User: Which surface does my nanobody cover on this bacterial HTH hxlR-type domain-containing protein?

Target: MAGNKFQTQDMMARCVPMTSVQAVLGGKWKILILWYIAFYKVQRFGQLMRRLDGITQSSLTKQLRELEQDGFLHREIYKEIPPKVEYSLTELGQSFTPILNQMMIWSEAHLCPPDYINPFGEDRTLPE

Starting nanobody: EVQLVESGGGLVQAGGSLRLSCVASGIDISNDYLAWYRQPPGNERDWVATIDGGDTLYADSVKGRFTVSRDNAKNTLYLQMNSLEPEDTATYYCWDVDVEIWGQGTLVTVSS

Backbone model:
């Protein structure tokens, strides 16, 4: 089978590791969105709007749809009364939390002023 | 800017029918979980109906009389209200559950 020796060109392009990370997590908001959902476990749209200073409704809608499509977020619909929609991390999203922790620690050491006090204190790291 | 705009309200006699519309702009609502609420004069907002794809749910007080639907090509949610009763008098709101945005509301008055 000729396909067994060669992956499709689309599959080969998607297997470039750092390009793939940039494609799915790049931009201004996605790492922050993952951080808040990981930290608080579950978020609704309105909660994220209040946490992400300066994001527009249309931008947050786009970011959440992309993160769900790319397999990082689970969107749960509750058909109860009143209805709600919640976002949580998938298994893939959870696997990224150690990296988010290292980004936070690195940023505290290198990008924050020397007198910075993290408002989350000792709870500032994600589980694991 | 994301907006939901309701229309189609008005004065109608008991037993009559109205069709409400909710047009969305700034987002595509095709895959969103959508709802209708109503607020009777002097009361809290009450849930009326929800739609998720082809799945619909209704409050007991409106089952069999009201039908929720959507037209994704027009980015519009509808509420068909039949056999209206004076107790249906309220301001009707659409609500996008995904993005947590209310419309401005449209007043429905049912006279006896």
């Amino acid at each position: 089978m000729a396909g067994n020796k060669f992956q499709t060109q689309d599959m080969m392009a998607r297997c470039v590791p750092m390009t793939s990370v940039q494609a799915v997590l790049g931009g201004k908001w996605k790492i922050l969105i993952l951080w808040y959902i990981a930290f608080y476990k579950v978020q609704r749209f309105g909660q994220l709007m209040r946490r992400l200073d300066g994001i527009t409704q249309s931008s947050l809608t786009k970011q959440l749809r992309e993160l769900e499509q790319d397999g990082f977020l689970h969107r749960e619909i509750y058909k109860e009364i009143p209805p709600k929609v919640e976002y949580s991390l998938t298994e893939l999203g959870q696997s990224f939390t150690p990296i988010l922790n290292q980004m936070m620690i690195w940023s505290e050491a290198h990008l924050c002023p020397p007198d910075y006090i993290n408002p989350f204190g000792e709870d500032r790291t994600l589980p694991e | 800017e994301v907006q939901l705009v309701e229309s189609g309200g008005g004065l109608v006699q008991a037993g009559g029918s109205l069709r409400l519309s909710c047009v969305a702009s700034g987002i595509d609502i095709s895959n969103d979980y959508l709802a209708w609420y109503r607020q009777p004069p002097g009361n809290e907002r009450d849930w009326v109906a929800t739609i998720d794809g082809g799945d619909t749910l209704y409050a007991d007080s409106v089952k069999g009389r009201f039908t929720v639907s959507r037209d994704n090509a027009k980015n519009t949610l509808y509420l068909q209200m039949n056999s209206l009763e004076p107790e249906d008098t309220a301001t009707y709101y659409c609500w996008d559950v995904d993005v947590e945005i209310w419309g401005q509301g449209t007043l429905v008055t049912v006279s006896s």

Expert: It covers a helical patch bearing the target's Phe45, Thr61 and Arg65, plus the strands and loop from Arg75 to Tyr87, a surface mixing positive charges with hydrophobic side chains. All structures and outcomes here are computed predictions, not measurements. Numbering is sequential along each chain and follows no antibody scheme.

User: Call the best design so far the parent. Were the binder to carry Glu100Gln, how would it fare?

Expert: Likely worse than the parent. The binder's Glu100, in CDR3, forms a salt bridge with target Arg44, touches Phe45 and hydrogen-bonds to the Gly46 backbone. The mutant has no reliable placement, suggesting that the charge matters.

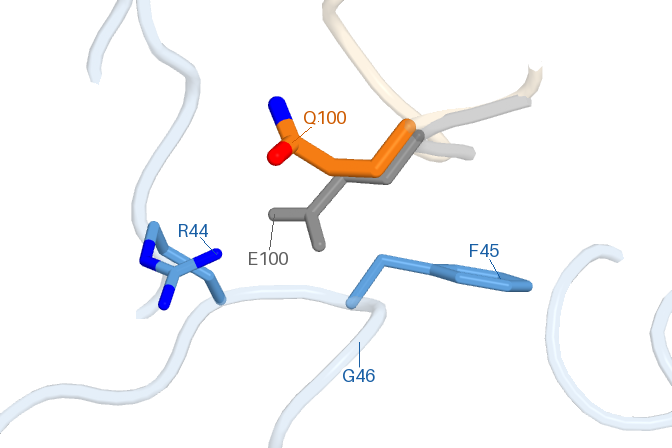
Glu100Gln is overlaid on the parent's pose, with the old side chain gray, the new one orange, and target Arg44, Phe45 and Gly46 blue. Dashes in these pictures mark polar contacts in a single prediction; the text counts only contacts that most of the models share.

User: Would ordering Tyr33Phe+Ile101Arg give me a better binder?

Expert: No, a worse one is predicted. In CDR1, Tyr33 lies against target Ile77, Lys79, Pro83 and Val85, while CDR3's Ile101 meets Gln57. The mutant's pose is uncertain, and either the missing hydroxyl or the added positive charge could be responsible.

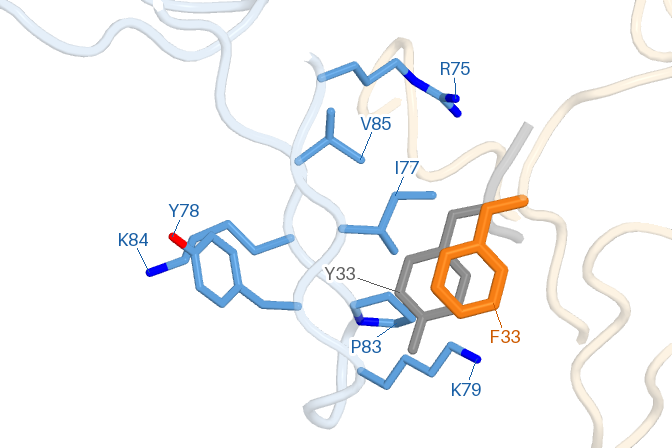
Tyr33Phe is shown with target residues including Ile77, Lys79, Pro83 and Val85.

User: What's the binding verdict on Gly54Asp?

Expert: Favorable: stronger predicted binding, so this becomes the parent. Neither residue at this CDR2 position keeps a consistent hold on the target, so contacts don't explain the gain.

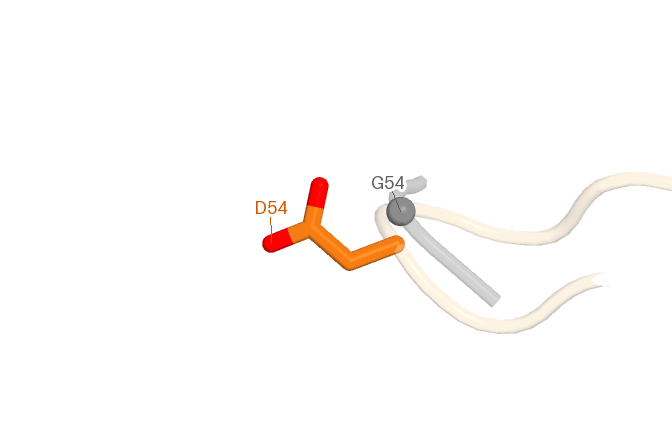
Gly54Asp is shown with no target residue near enough to draw.

User: Say we engineer in Asp98Glu+Val99Leu. Gain, loss, or no real change?

Expert: A large predicted loss. In CDR3, Asp98 pairs with target Arg75 and touches Val85, while Val99 rests against Phe45 and Thr61. Both mutations preserve chemistry but lengthen the side chain, and the mutant finds no convincing fit.

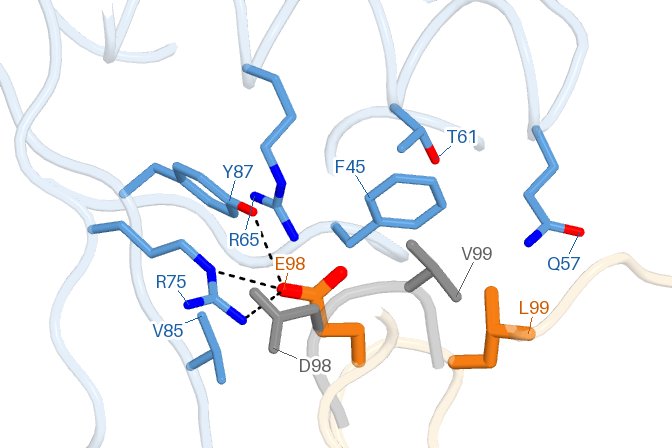
Asp98Glu+Val99Leu is shown with target residues including Phe45, Thr61, Arg75 and Val85.

User: Tell me what Leu57Val does to affinity.

Expert: It lowers predicted affinity. Leu57, in CDR2, leans on target Lys79. The shorter valine may not reach that lysine's hydrocarbon stem, though its placement is too uncertain to tell.

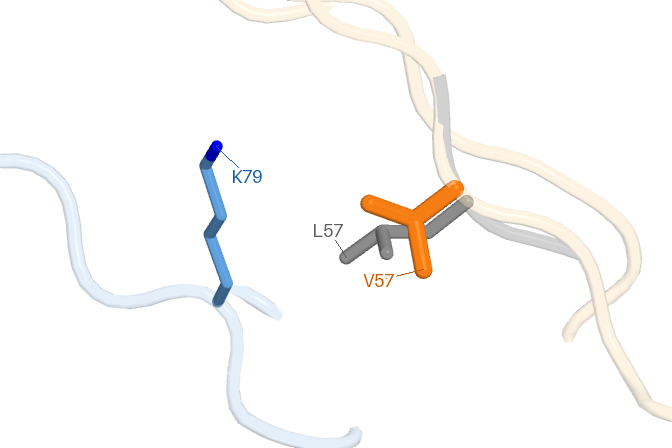
Leu57Val is shown beside target Lys79.

User: How would a mutant carrying Tyr33Gly+Val99Ser fare?

Expert: Likely worse than the parent. Gly33 only grazes target Arg75 and Ile77, and Ser99 keeps Phe45 but loses Thr61. The binder's Asp52 switches its salt bridge from Lys79 to Arg75, and its Asn31 loses a backbone hydrogen bond to Arg75. Reduced hydrophobic contact plausibly contributes.

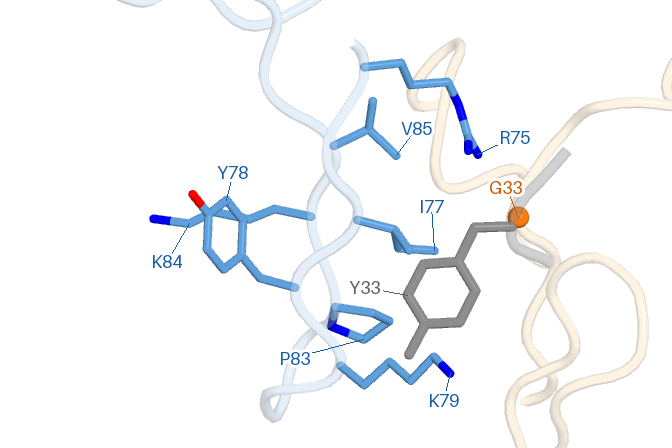
Tyr33Gly is shown with target residues including Arg75, Ile77 and Pro83.

User: Would Asp28Asn+Asp32Glu give me a better binder?

Expert: No, a far worse one is predicted, with no dependable pose. Both CDR1 residues hold target Arg65 in the parent, Asp28 by a backbone hydrogen bond and Asp32 by a salt bridge. Removing one charge and moving the other may disrupt that arrangement.

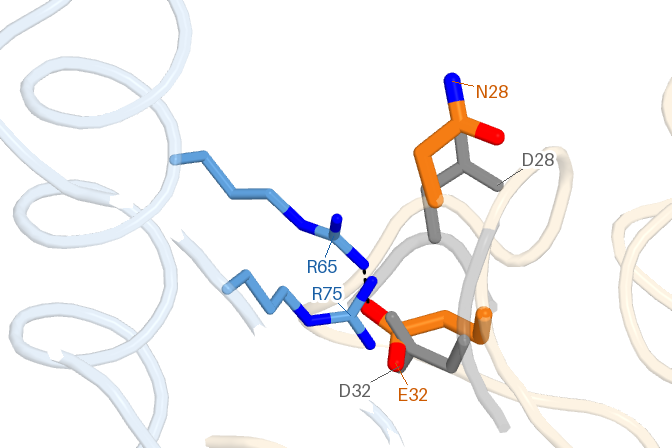
Asp28Asn+Asp32Glu is shown with target Arg65 and Arg75.

User: What's the verdict on Val99Ile?

Expert: Favorable: binding is predicted to strengthen, and the mutation joins Gly54Asp in the parent. Ile99 keeps the contact with target Phe45, though not Thr61. A larger hydrophobic group that retains valine's branching may suit the aromatic ring better.

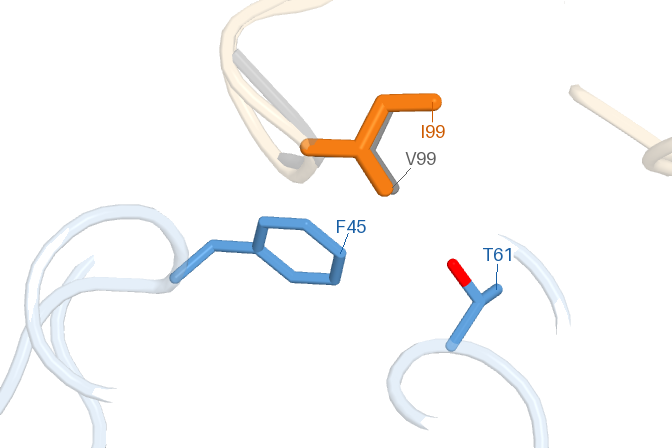
Val99Ile is shown with target Phe45 and Thr61.

User: Say we introduce Asp55Met. Gain, loss, or no real change?

Expert: A large loss in modelled binding. Asp55, in CDR2, forms a salt bridge with target Lys79. Neutral methionine cannot replace that pairing, which may be why the mutant lacks a clear pose.

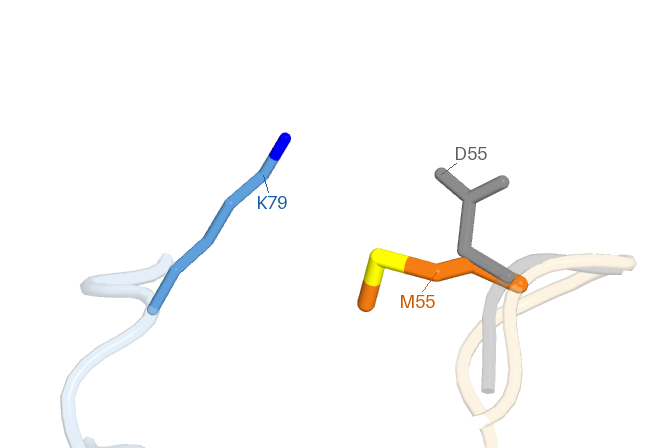
Asp55Met is shown beside target Lys79.

User: What does Tyr33Arg+Leu57Phe do to affinity?

Expert: It lowers predicted affinity sharply, leaving the placement unresolved. Both original residues touch target Lys79, and Tyr33 also covers Ile77, Pro83 and Val85. Arginine may suit that partly hydrophobic, partly positive patch poorly, but phenylalanine's bulk could also contribute.

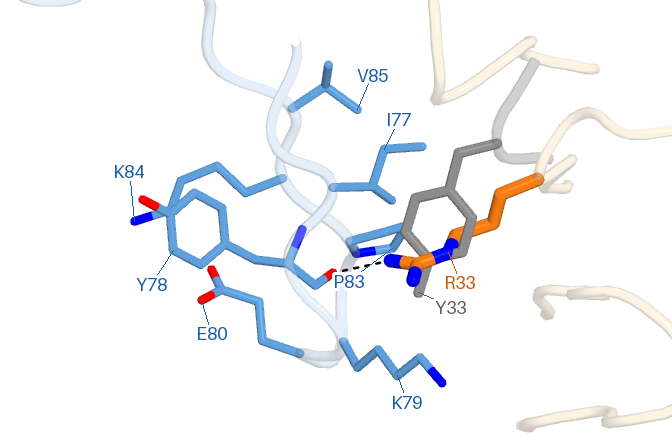
Tyr33Arg is shown with target residues including Ile77, Lys79 and Val85.

User: Were the binder to carry Asp52Tyr+Leu57Lys, how would it fare?

Expert: Likely better than the parent, so both mutations carry forward. In CDR2, position 52 trades its salt bridge with target Lys79 for a hydrogen bond to Arg75, still touching Ile77. Lys57 hydrogen-bonds to the Lys79 backbone in place of leucine's packing, and the binder's Tyr33 gains a hydrogen bond to the target's Tyr78 backbone. These bonds may outweigh the lost bridge, but neither mutation can take sole credit.

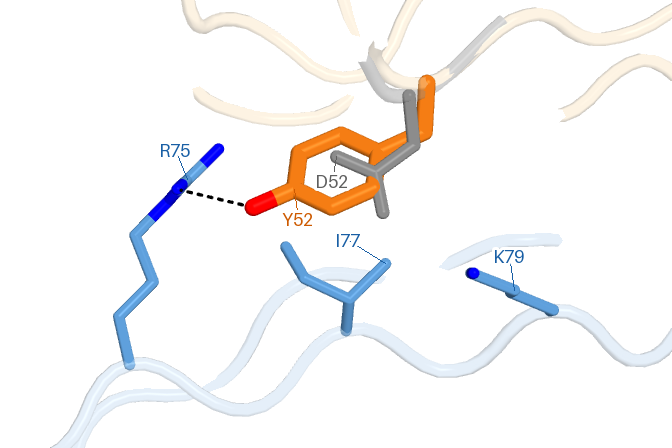
Asp52Tyr is shown with target Arg75, Ile77 and Lys79.

User: Would ordering Tyr52Asp+Ile99Val improve on what I have now?

Expert: No, a far worse binder is expected. These reversions remove the tyrosine that meets target Arg75 and Ile77 and shrink the side chain against Phase45, and no trustworthy pose emerges. Lys57 remains, so it apparently cannot sustain the gain without them.

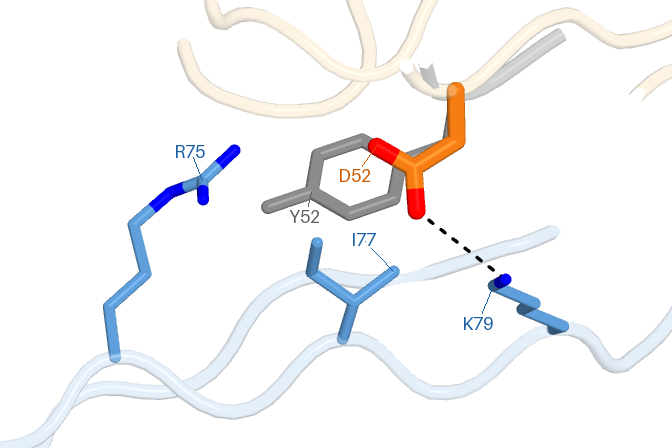
Tyr52Asp is shown with target Arg75, Ile77 and Lys79.

User: What's the binding verdict on Asn31Glu?

Expert: Indifferent: no real predicted change, so the parent keeps Asn31. This CDR1 position bonds to target Arg75 through its backbone before and after, which probably explains the tolerance.

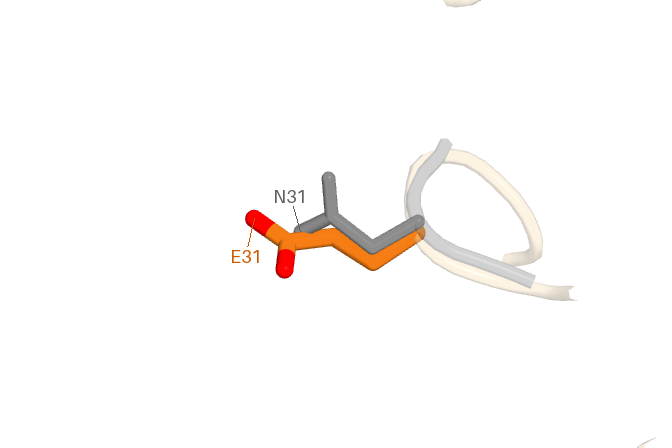
Asn31Glu is shown with no target residue close enough to draw.

User: Say we make Asp98Glu alone. Gain, loss, or no real change?

Expert: A large predicted loss. Glu98 still pairs with target Arg75 and touches Val85, but the binder's Glu100 loses its packing against Arg44. The extra methylene may displace CDR3 even though the salt bridge survives.

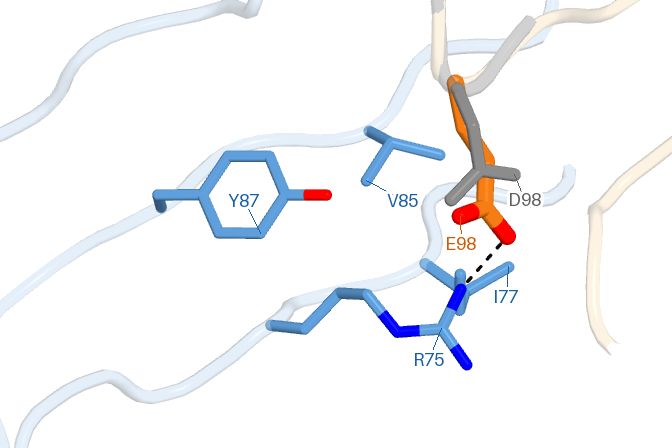
Asp98Glu is shown with target Arg75, Ile77, Val85 and Tyr87.

User: Tell me what Gly26Glu+Tyr52Gly does to affinity.

Expert: It greatly lowers computed affinity, and the pose becomes uncertain. Gly26, in CDR1, only brushes target Ser58, whereas Tyr52 engages Arg75 and Ile77. Losing the tyrosine is a plausible cause, though the loop may also need glycine at 26.

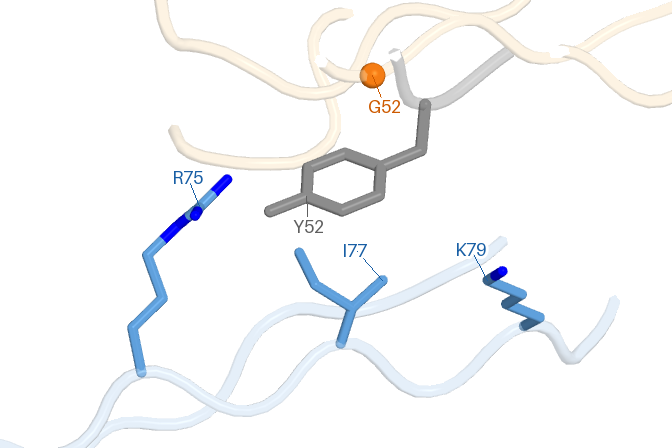
Tyr52Gly is shown with target Arg75, Ile77 and Lys79.

User: How would the binder fare with Asp32Glu alone?

Expert: Likely far worse than the parent. The salt bridge to target Arg65 persists, and CDR3 gains contacts with Tyr87 and Gln57. However, the binder's Asp28 and Tyr52 lose their hydrogen bonds to Arg65 and Arg75 respectively, and its Thr50 leaves Pro83. The longer side chain seems to shift the interface.

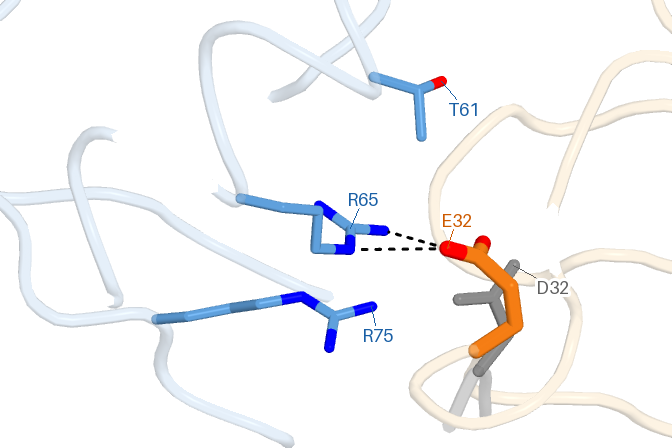
Asp32Glu is shown with target Thr61, Arg65 and Arg75.

User: Which design is best overall?

Expert: The one carrying Asp52Tyr+Gly54Asp+Leu57Lys+Val99Ile, which has a confidently modelled interface and is predicted to bind far better than the start.

Final nanobody: EVQLVESGGGLVQAGGSLRLSCVASGIDISNDYLAWYRQPPGNERDWVATIYGDDTKYADSVKGRFTVSRDNAKNTLYLQMNSLEPEDTATYYCWDVDIEIWGQGTLVTVSS

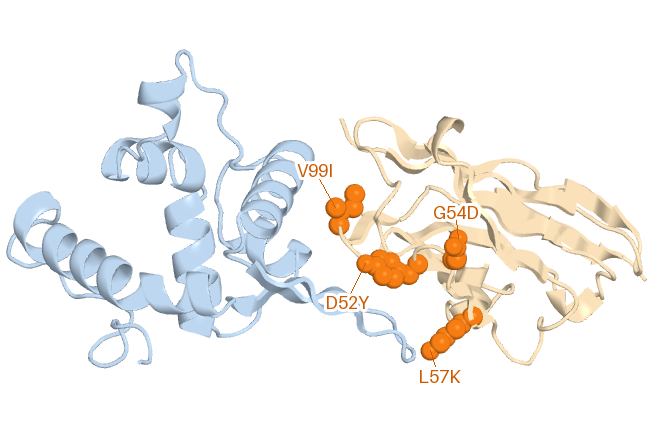
The whole final complex is shown with the target pale blue, the binder pale orange and the side chains that differ from the start as orange spheres.

User: What does this target want from a binder?

Expert: The predictions favor acidic residues facing its positive charges: binder Asp32 at Arg65, Asp55 at Lys79, Asp98 at Arg75 and Glu100 at Arg44. For its hydrophobic patches, they favor binder Tyr33 across Ile77, Pro83 and Val85, and Ile99 against Phe45. In CDR2, they prefer the hydrogen-bonding Tyr52 and Lys57 together, plus Asp54 for reasons the contacts don't reveal.

They argue against neutralizing binder positions 55 or 100, and against the combinations that remove either tyrosine. Length appears to matter as well as charge, so avoid glutamate at 32 and 98, where predicted binding falls sharply even with the salt bridges intact.